# Editing a minibinder against an L,D-transpeptidase

The target was an L,D-transpeptidase from Pseudomonadota, possibly a single domain of the protein. Enzymes of this family typically cross-link bacterial peptidoglycan.

Target sequence: MPGDLHVVPDDFFLYFMLKKGMAIRYGVGVGRKDLYESGVFTVARKAKWPWWRPTNAMIQREPNKYARFRNGLKGGPNNPLGARALYLYDDDGRDTYLRIHGTNAPETIGSAVSNGCARLTNKHVKDLYDRVAIGARVYLYPKLKGP

Starting design, a 94-residue minibinder: NKKGRQLINLKKDKEAGERLKYLKRLFDKLRPEAIKGAKNQEEIGDNLYATEVKFDGERYVVIYNKKKKRLYIYKVSSEEQVKEFKEEVKKAVQ

Computed backbone of the complex, before any changes:
Amino acid sequence: MPGDLHVVPDDFFLYFMLKKGMAIRYGVGVGRKDLYESGVFTVARKAKWPWWRPTNAMIQREPNKYARFRNGLKGGPNNPLGARALYLYDDDGRDTYLRIHGTNAPETIGSAVSNGCARLTNKHVKDLYDRVAIGARVYLYPKLKGP
Amino acid sequence: NKKGRQLINLKKDKEAGERLKYLKRLFDKLRPEAIKGAKNQEEIGDNLYATEVKFDGERYVVIYNKKKKRLYIYKVSSEEQVKEFKEEVKKAVQ
């Protein structure tokens, strides 16, 4: 359907669907340290220069790296979510904590900023952000080769 | 990651177009609603269920976290891989 997003982690692509069999395709990073989670979701919120907070699981796994951020980090040059974030909610209307987002340091791309989410360059996520409507459906396809 | 933004005609780019069609069909077949009540569903942990499914001549293990409504789908070729992926997901969510 036009306006939907399809993430193919095994191929490192995100597709934004257009009419007439067309799509805009972006390269994405998917972290290898976190368990990638799949499903069908909805973009319920969008933010420019988002706040970021590590999950409790991230703090438990690497407290020396993340515990200092337990109260959050506002948007800016050091924020791992970069310039934009799309927030994924489930069909019960709950925040899944899954995000499609940018990065402020492409060479430091890692899964540490969120569980199983797609990460784009800031240039690409800004372009995607302007196209995606609240309510857009998101298909996070599975990593078929393993966690 | 390093690929630029591209406008793609999924009808002309057969590799991309057929890839997305396959994944969409697989995903629609393996969702919790489609596999609800599967005979081989096994509880492998708290709110964590596993079943094996065949799709398009291939075997898959489908692991569902009922509490978070999350799916993990892996292609498998042996019982050893089934056990391995069940344990990896179980360890990661606990």

The site took in the target strand around Ala23 and Arg25, a surface bearing Tyr15, Tyr139 and Tyr141, and loops around Ser38 and Pro142. The binder met it mainly with its first strand, first helix and fifth strand. All structures and binding effects described here were computed by prediction, not measured in a laboratory. Each trial edited the best binder so far, called the parent.

## Asn1Phe + Tyr60Val

Asn1Phe + Tyr60Val ranked lower than the starting design. At the binder's N-terminus, Phe1 found the target's Phe13, where asparagine had made no steady contact. In the fourth strand, however, Val60 lost the tyrosine's packing on the target's Leu144, and the backbone hydrogen bond from binder Leu71 to the backbone of target Ser38 was lost too. An aromatic contact at a chain end may have been poor compensation.

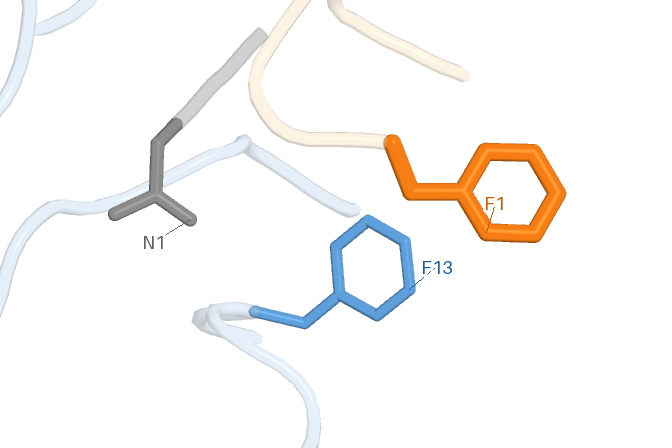
Asn1Phe beside target Phe13, with the old binder laid onto the new pose, the old side chain gray, the new one orange and the target blue. Here and below, any dashes link polar atoms that lie close in one sampled model; some don't hold up in repeat predictions, and the text doesn't count them.

## Asn9Ala + Leu10Val

Asn9Ala + Leu10Val was predicted to destabilize the complex severely. Asn9, in the binder's first strand, had rested on the target's Met22. Leu10, in the following loop, had packed against target Tyr15, Met17 and Ala23 and made a backbone hydrogen bond to Gly21. Neither replacement kept a steady contact, suggesting that the shorter side chains had loosened an anchor.

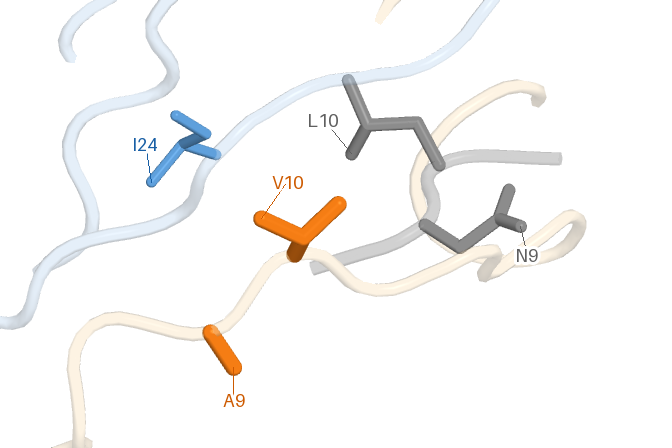
Asn9Ala + Leu10Val with target Ile24, the old binder laid onto the new pose.

## Glu18Asp + Phe27Leu

Glu18Asp + Phe27Leu ranked higher and became the parent. Both edits lay in the first helix, where position 18 had no steady target contact before or after. Phe27 had spread across the target's Ser38, Gly39, Tyr139, Tyr141 and Pro142, whereas Leu27 kept only Gly39 and Tyr141. Binder Leu71 and Ile73 now packed on Ser38, although Leu71 lost a hydrogen bond to it. The smaller residue perhaps let the fifth strand settle, but Asp18 could also have contributed.

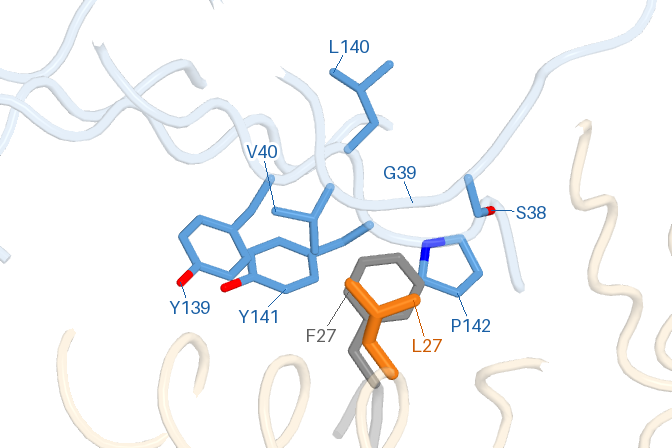
Phe27Leu among target Ser38, Gly39, Tyr139, Tyr141 and Pro142.

## Lys3Tyr + Ile73Val

With Lys3Tyr + Ile73Val, predicted affinity was lower. Lys3, in the binder's N-terminal loop, had only grazed the target. Tyr3 packed against target Phe12, Phe13, Gly27, Ile109 and Gly110 and formed a backbone hydrogen bond with Gly27. In the fifth strand, Val73 kept the target's Pro142 but lost Ser38. That missing methyl group may have outweighed the ring's new contacts.

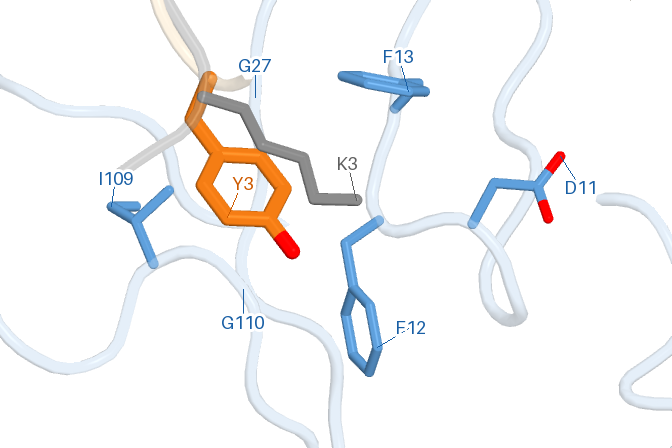
Lys3Tyr near target Phe12, Phe13, Gly27, Ile109 and Gly110.

## Leu23Ile + Ile73Trp

Leu23Ile + Ile73Trp ranked far lower. Binder Leu23, in the first helix, had packed on the target's Val8 and Tyr141, and Ile73 on Ser38 and Pro142. The variant could not be placed reliably, so its contacts offered no explanation. A bulky indole at 73 or a β-branched residue in the helix could each have spoiled the fit.

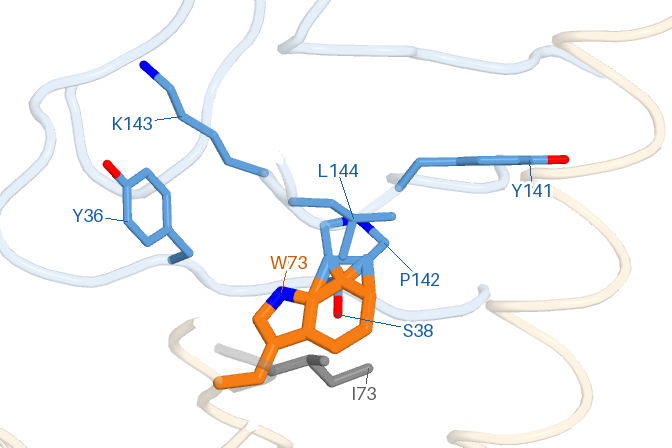
Ile73Trp with target Tyr36, Ser38 and Tyr141 through Leu144.

## Lys3Tyr + Ala34Gly

Lys3Tyr + Ala34Gly was predicted to stabilize the complex, and both edits were carried forward. Tyr3 again replaced the lysine's glancing contact with packing around the target's Phe12, Phe13 and Ile109 and a backbone bond to Gly27. Binder loop position 34 had no steady target contact as either residue. The gain came despite lost hydrogen bonds from binder Arg70 and Tyr72 to target Thr96 and Glu37, respectively.

An aromatic ring suited this largely nonpolar patch, making Tyr3 the likelier contributor and casting suspicion on Val73 in the earlier pairing. An effect of glycine on its loop remained possible.

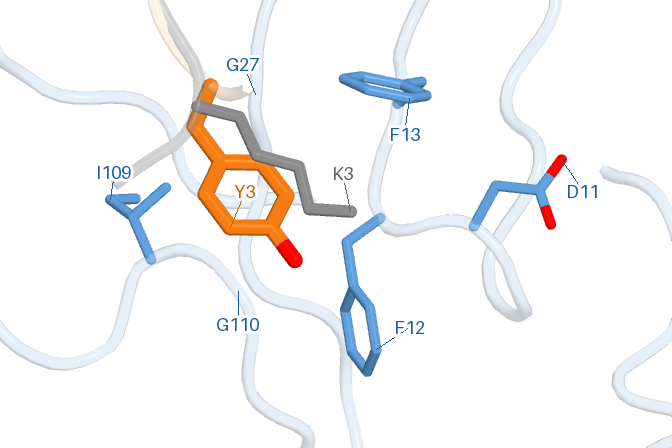
Lys3Tyr with target Asp11, Phe12, Phe13, Gly27, Ile109 and Gly110.

## Leu7Val + Leu20Val

Leu7Val + Leu20Val was predicted to be harmless but brought no gain, so the parent stayed. In the first strand, Val7 only brushed the target's Met22, on which leucine had packed. In the first helix, Val20 retained target Tyr15 and added His6. Both positions seemed to tolerate a smaller hydrophobic residue.

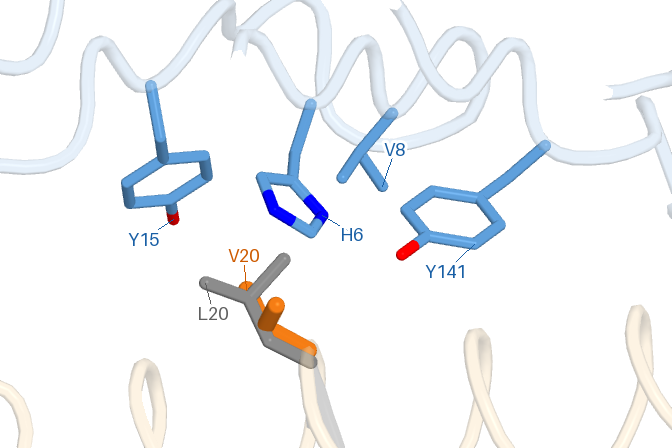
Leu20Val near target His6, Val8, Tyr15 and Tyr141.

## Lys24Asn + Tyr72Phe

Lys24Asn + Tyr72Phe ranked about level with the parent, which was kept. Lys24, in the first helix, had lain against the target's Tyr139 and Tyr141. Asparagine lost the former but packed on and hydrogen-bonded to the latter. In the fifth strand, Phe72 kept target Glu37 and added Tyr36. The parent's Tyr72 already lacked its hydrogen bond to Glu37, so removing the hydroxyl probably cost little.

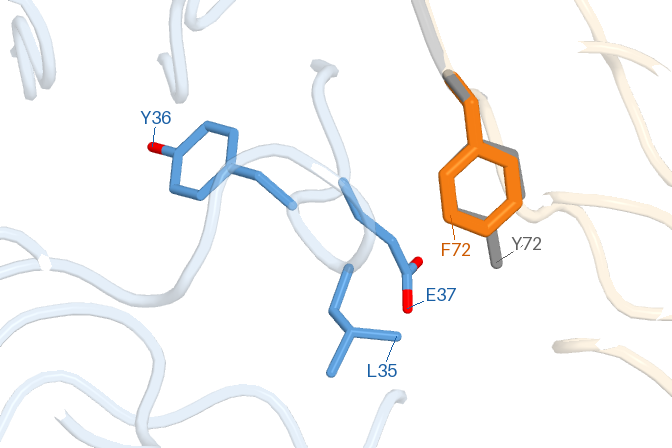
Tyr72Phe beside target Leu35, Tyr36 and Glu37.

## Asn9Leu + Leu20Trp

Predicted affinity was much lower for Asn9Leu + Leu20Trp. Leu9 scarcely touched the target's Met22, where asparagine had packed, while Trp20 reached beyond Tyr15 to His6 and Met17. Contacts shifted widely: binder Lys24 left target Tyr139, and binder Lys69 lost its salt bridge to Asp91. The indole may have displaced the helix, but this was also the second steep fall involving the loss of Asn9.

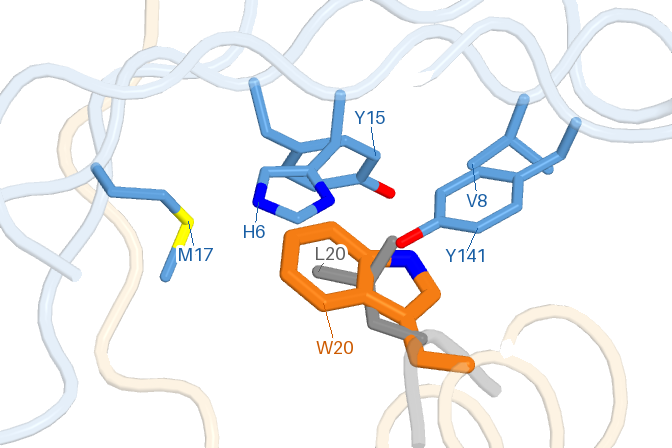
Leu20Trp among target His6, Val8, Tyr15, Met17 and Tyr141.

## Leu7Val + Lys67Glu

Leu7Val + Lys67Glu left predicted affinity essentially unchanged and was not kept. Val7 again loosened the contact with the target's Met22. Binder loop residue Lys67 had just reached target Arg94, and Glu67 made a backbone hydrogen bond to it. Although the new charge was complementary, no salt bridge appeared, and binder Lys75 lost its packing on target Leu144.

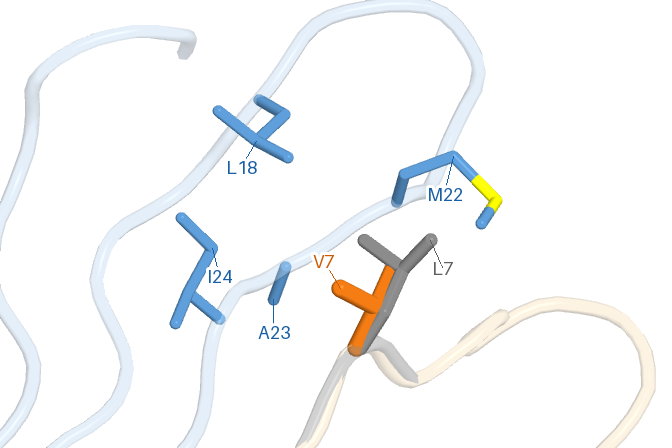
Leu7Val with target Leu18, Met22, Ala23 and Ile24.

## Lys24Ile + Ile73Val

Lys24Ile + Ile73Val was predicted to be very harmful. Ile24 held on to the target's Tyr141 but exchanged Tyr139 for His6. Val73 again lost Ser38, as did its binder neighbor Leu71, and binder Leu10 came off target Tyr15. Both Val73 variants had now ranked lower, which implicated the shortened side chain, though β-branching at helical position 24 may have added to the damage.

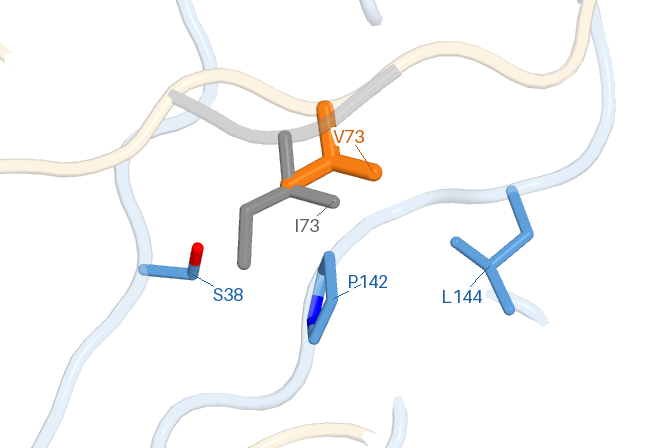
Ile73Val near target Ser38, Pro142 and Leu144.

## Arg31Lys + Ala92Gln

Arg31Lys + Ala92Gln ranked lower. Arg31, in the loop after the first helix, had packed on the target's Val40, which lysine hardly reached. Gln92, in the second helix, lay against target Leu35 as alanine had. Thinner packing on Val40, or a polar group beside a leucine, could explain the decline. Binder Arg70 and Tyr72 recovered their hydrogen bonds to target Thr96 and Glu37 without rescuing the design.

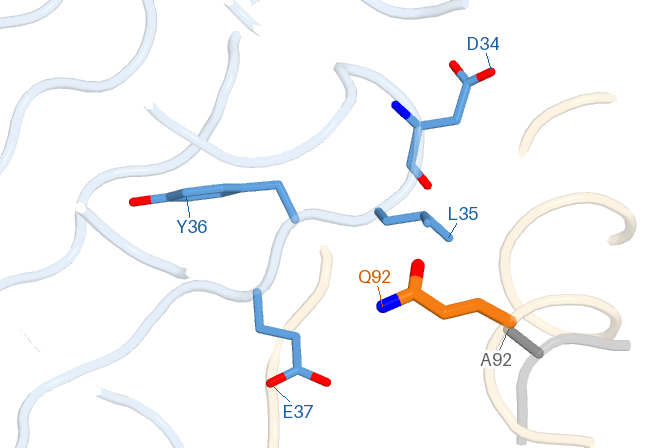
Ala92Gln beside target Asp34, Leu35, Tyr36 and Glu37.

## Leu7Tyr + Leu71Asn

Leu7Tyr + Leu71Asn was predicted to destabilize the complex. Tyr7 left the target's Met22 for Leu18 and Ile24 and hydrogen-bonded to Arg131. In the fifth strand, Asn71 preserved the backbone bond to target Ser38 but lost leucine's packing there. Asparagine generally suits strands poorly, which made it a plausible cause, although the large ring at 7 could not be excluded.

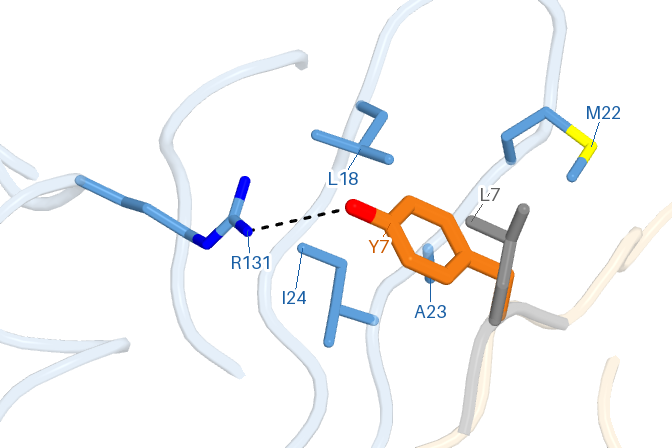
Leu7Tyr among target Leu18, Met22, Ala23, Ile24 and Arg131.

## Arg5Ser + Glu88Gln

Arg5Ser + Glu88Gln was predicted to be neutral, and the parent remained. Arg5, in the N-terminal loop, had packed on the target's Ile24, Tyr26 and His124 and formed a salt bridge with Asp127, but sat near the like-charged Arg131. Ser5 kept Tyr26 and made a backbone hydrogen bond to His124. In the second helix, Gln88 removed a negative charge near target Asp34. Relief of these repulsions may have balanced the lost salt bridge.

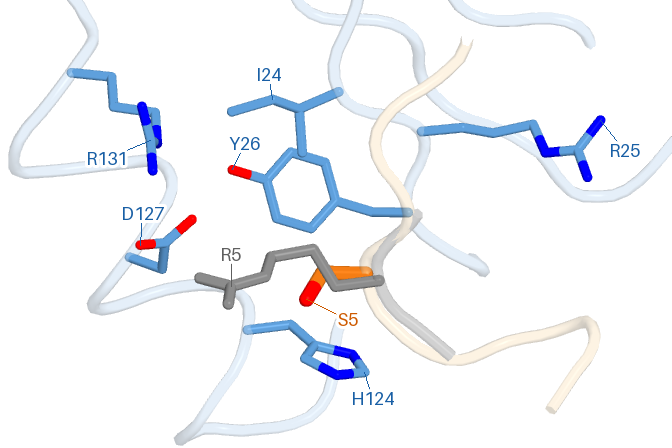
Arg5Ser with target Ile24, Tyr26, His124, Asp127 and Arg131.

## Arg5Ser + Leu27Ile

Arg5Ser + Leu27Ile ranked far below the parent. Ser5 again gave up the salt bridge while staying against the target's Tyr26 and His124. Ile27 kept Gly39 and Tyr141 and added Tyr139, yet binder Lys24 lost target Tyr141 and binder Lys75 lost Leu144. Since serine had been tolerated alongside Gln88, isoleucine was the stronger suspect, its β-branch perhaps shifting the helix against the target.

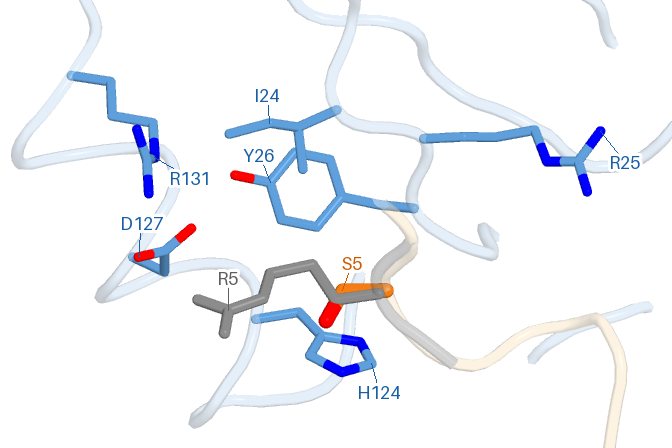
Arg5Ser near target Ile24, Arg25, Tyr26, His124, Asp127 and Arg131.

## The best design and what the target wants

The best design carried Lys3Tyr + Glu18Asp + Phe27Leu + Ala34Gly. It ranked far higher than the start, and its interface was predicted with confidence.

Final sequence: NKYGRQLINLKKDKEAGDRLKYLKRLLDKLRPEGIKGAKNQEEIGDNLYATEVKFDGERYVVIYNKKKKRLYIYKVSSEEQVKEFKEEVKKAVQ

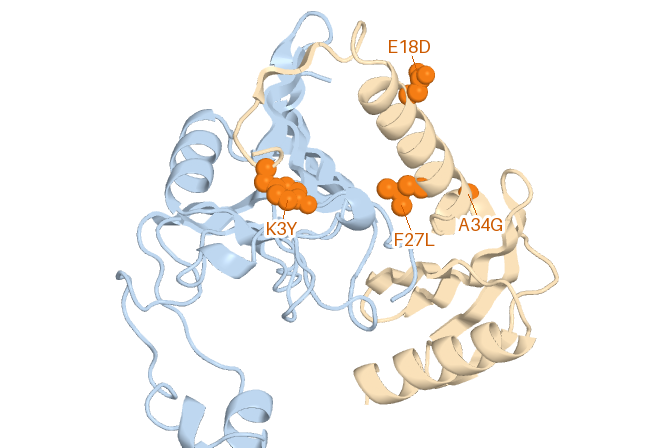
The whole final complex, with the target pale blue, the binder pale orange and side chains that differ from the start as orange spheres.

Because edits came in pairs, preferences at single positions were inferences. The predictions favored a binder that paired its backbone with the target at both sides of the site: Gln6 and Ile8 with the target's Arg25 and Ala23, and Leu71 with its Ser38. They favored tyrosine at binder position 3 for the Phe12 and Phe13 patch, and retention of Asn9 and Leu10 by the target's Met22 and Tyr15.

Along the binder's first helix, the preference was for modest aliphatic residues: leucine or valine at 20, and leucine at 23 and 27 against the target's Tyr141. In the fifth strand, Leu71 and Ile73 supplied the packing around target Ser38, and neither shrinking nor enlarging 73 fared well. Binder Tyr60 and Arg31 also seemed worth keeping, while positions 5, 7, 67, 72 and 88 accepted some substitution.

The predictions disfavored designs with tryptophan at 20 or 73, isoleucine at helical positions 23, 24 or 27, or asparagine at 71. Extra contacts often accompanied a lower rank, so a new one appeared worthwhile only when the existing packing survived.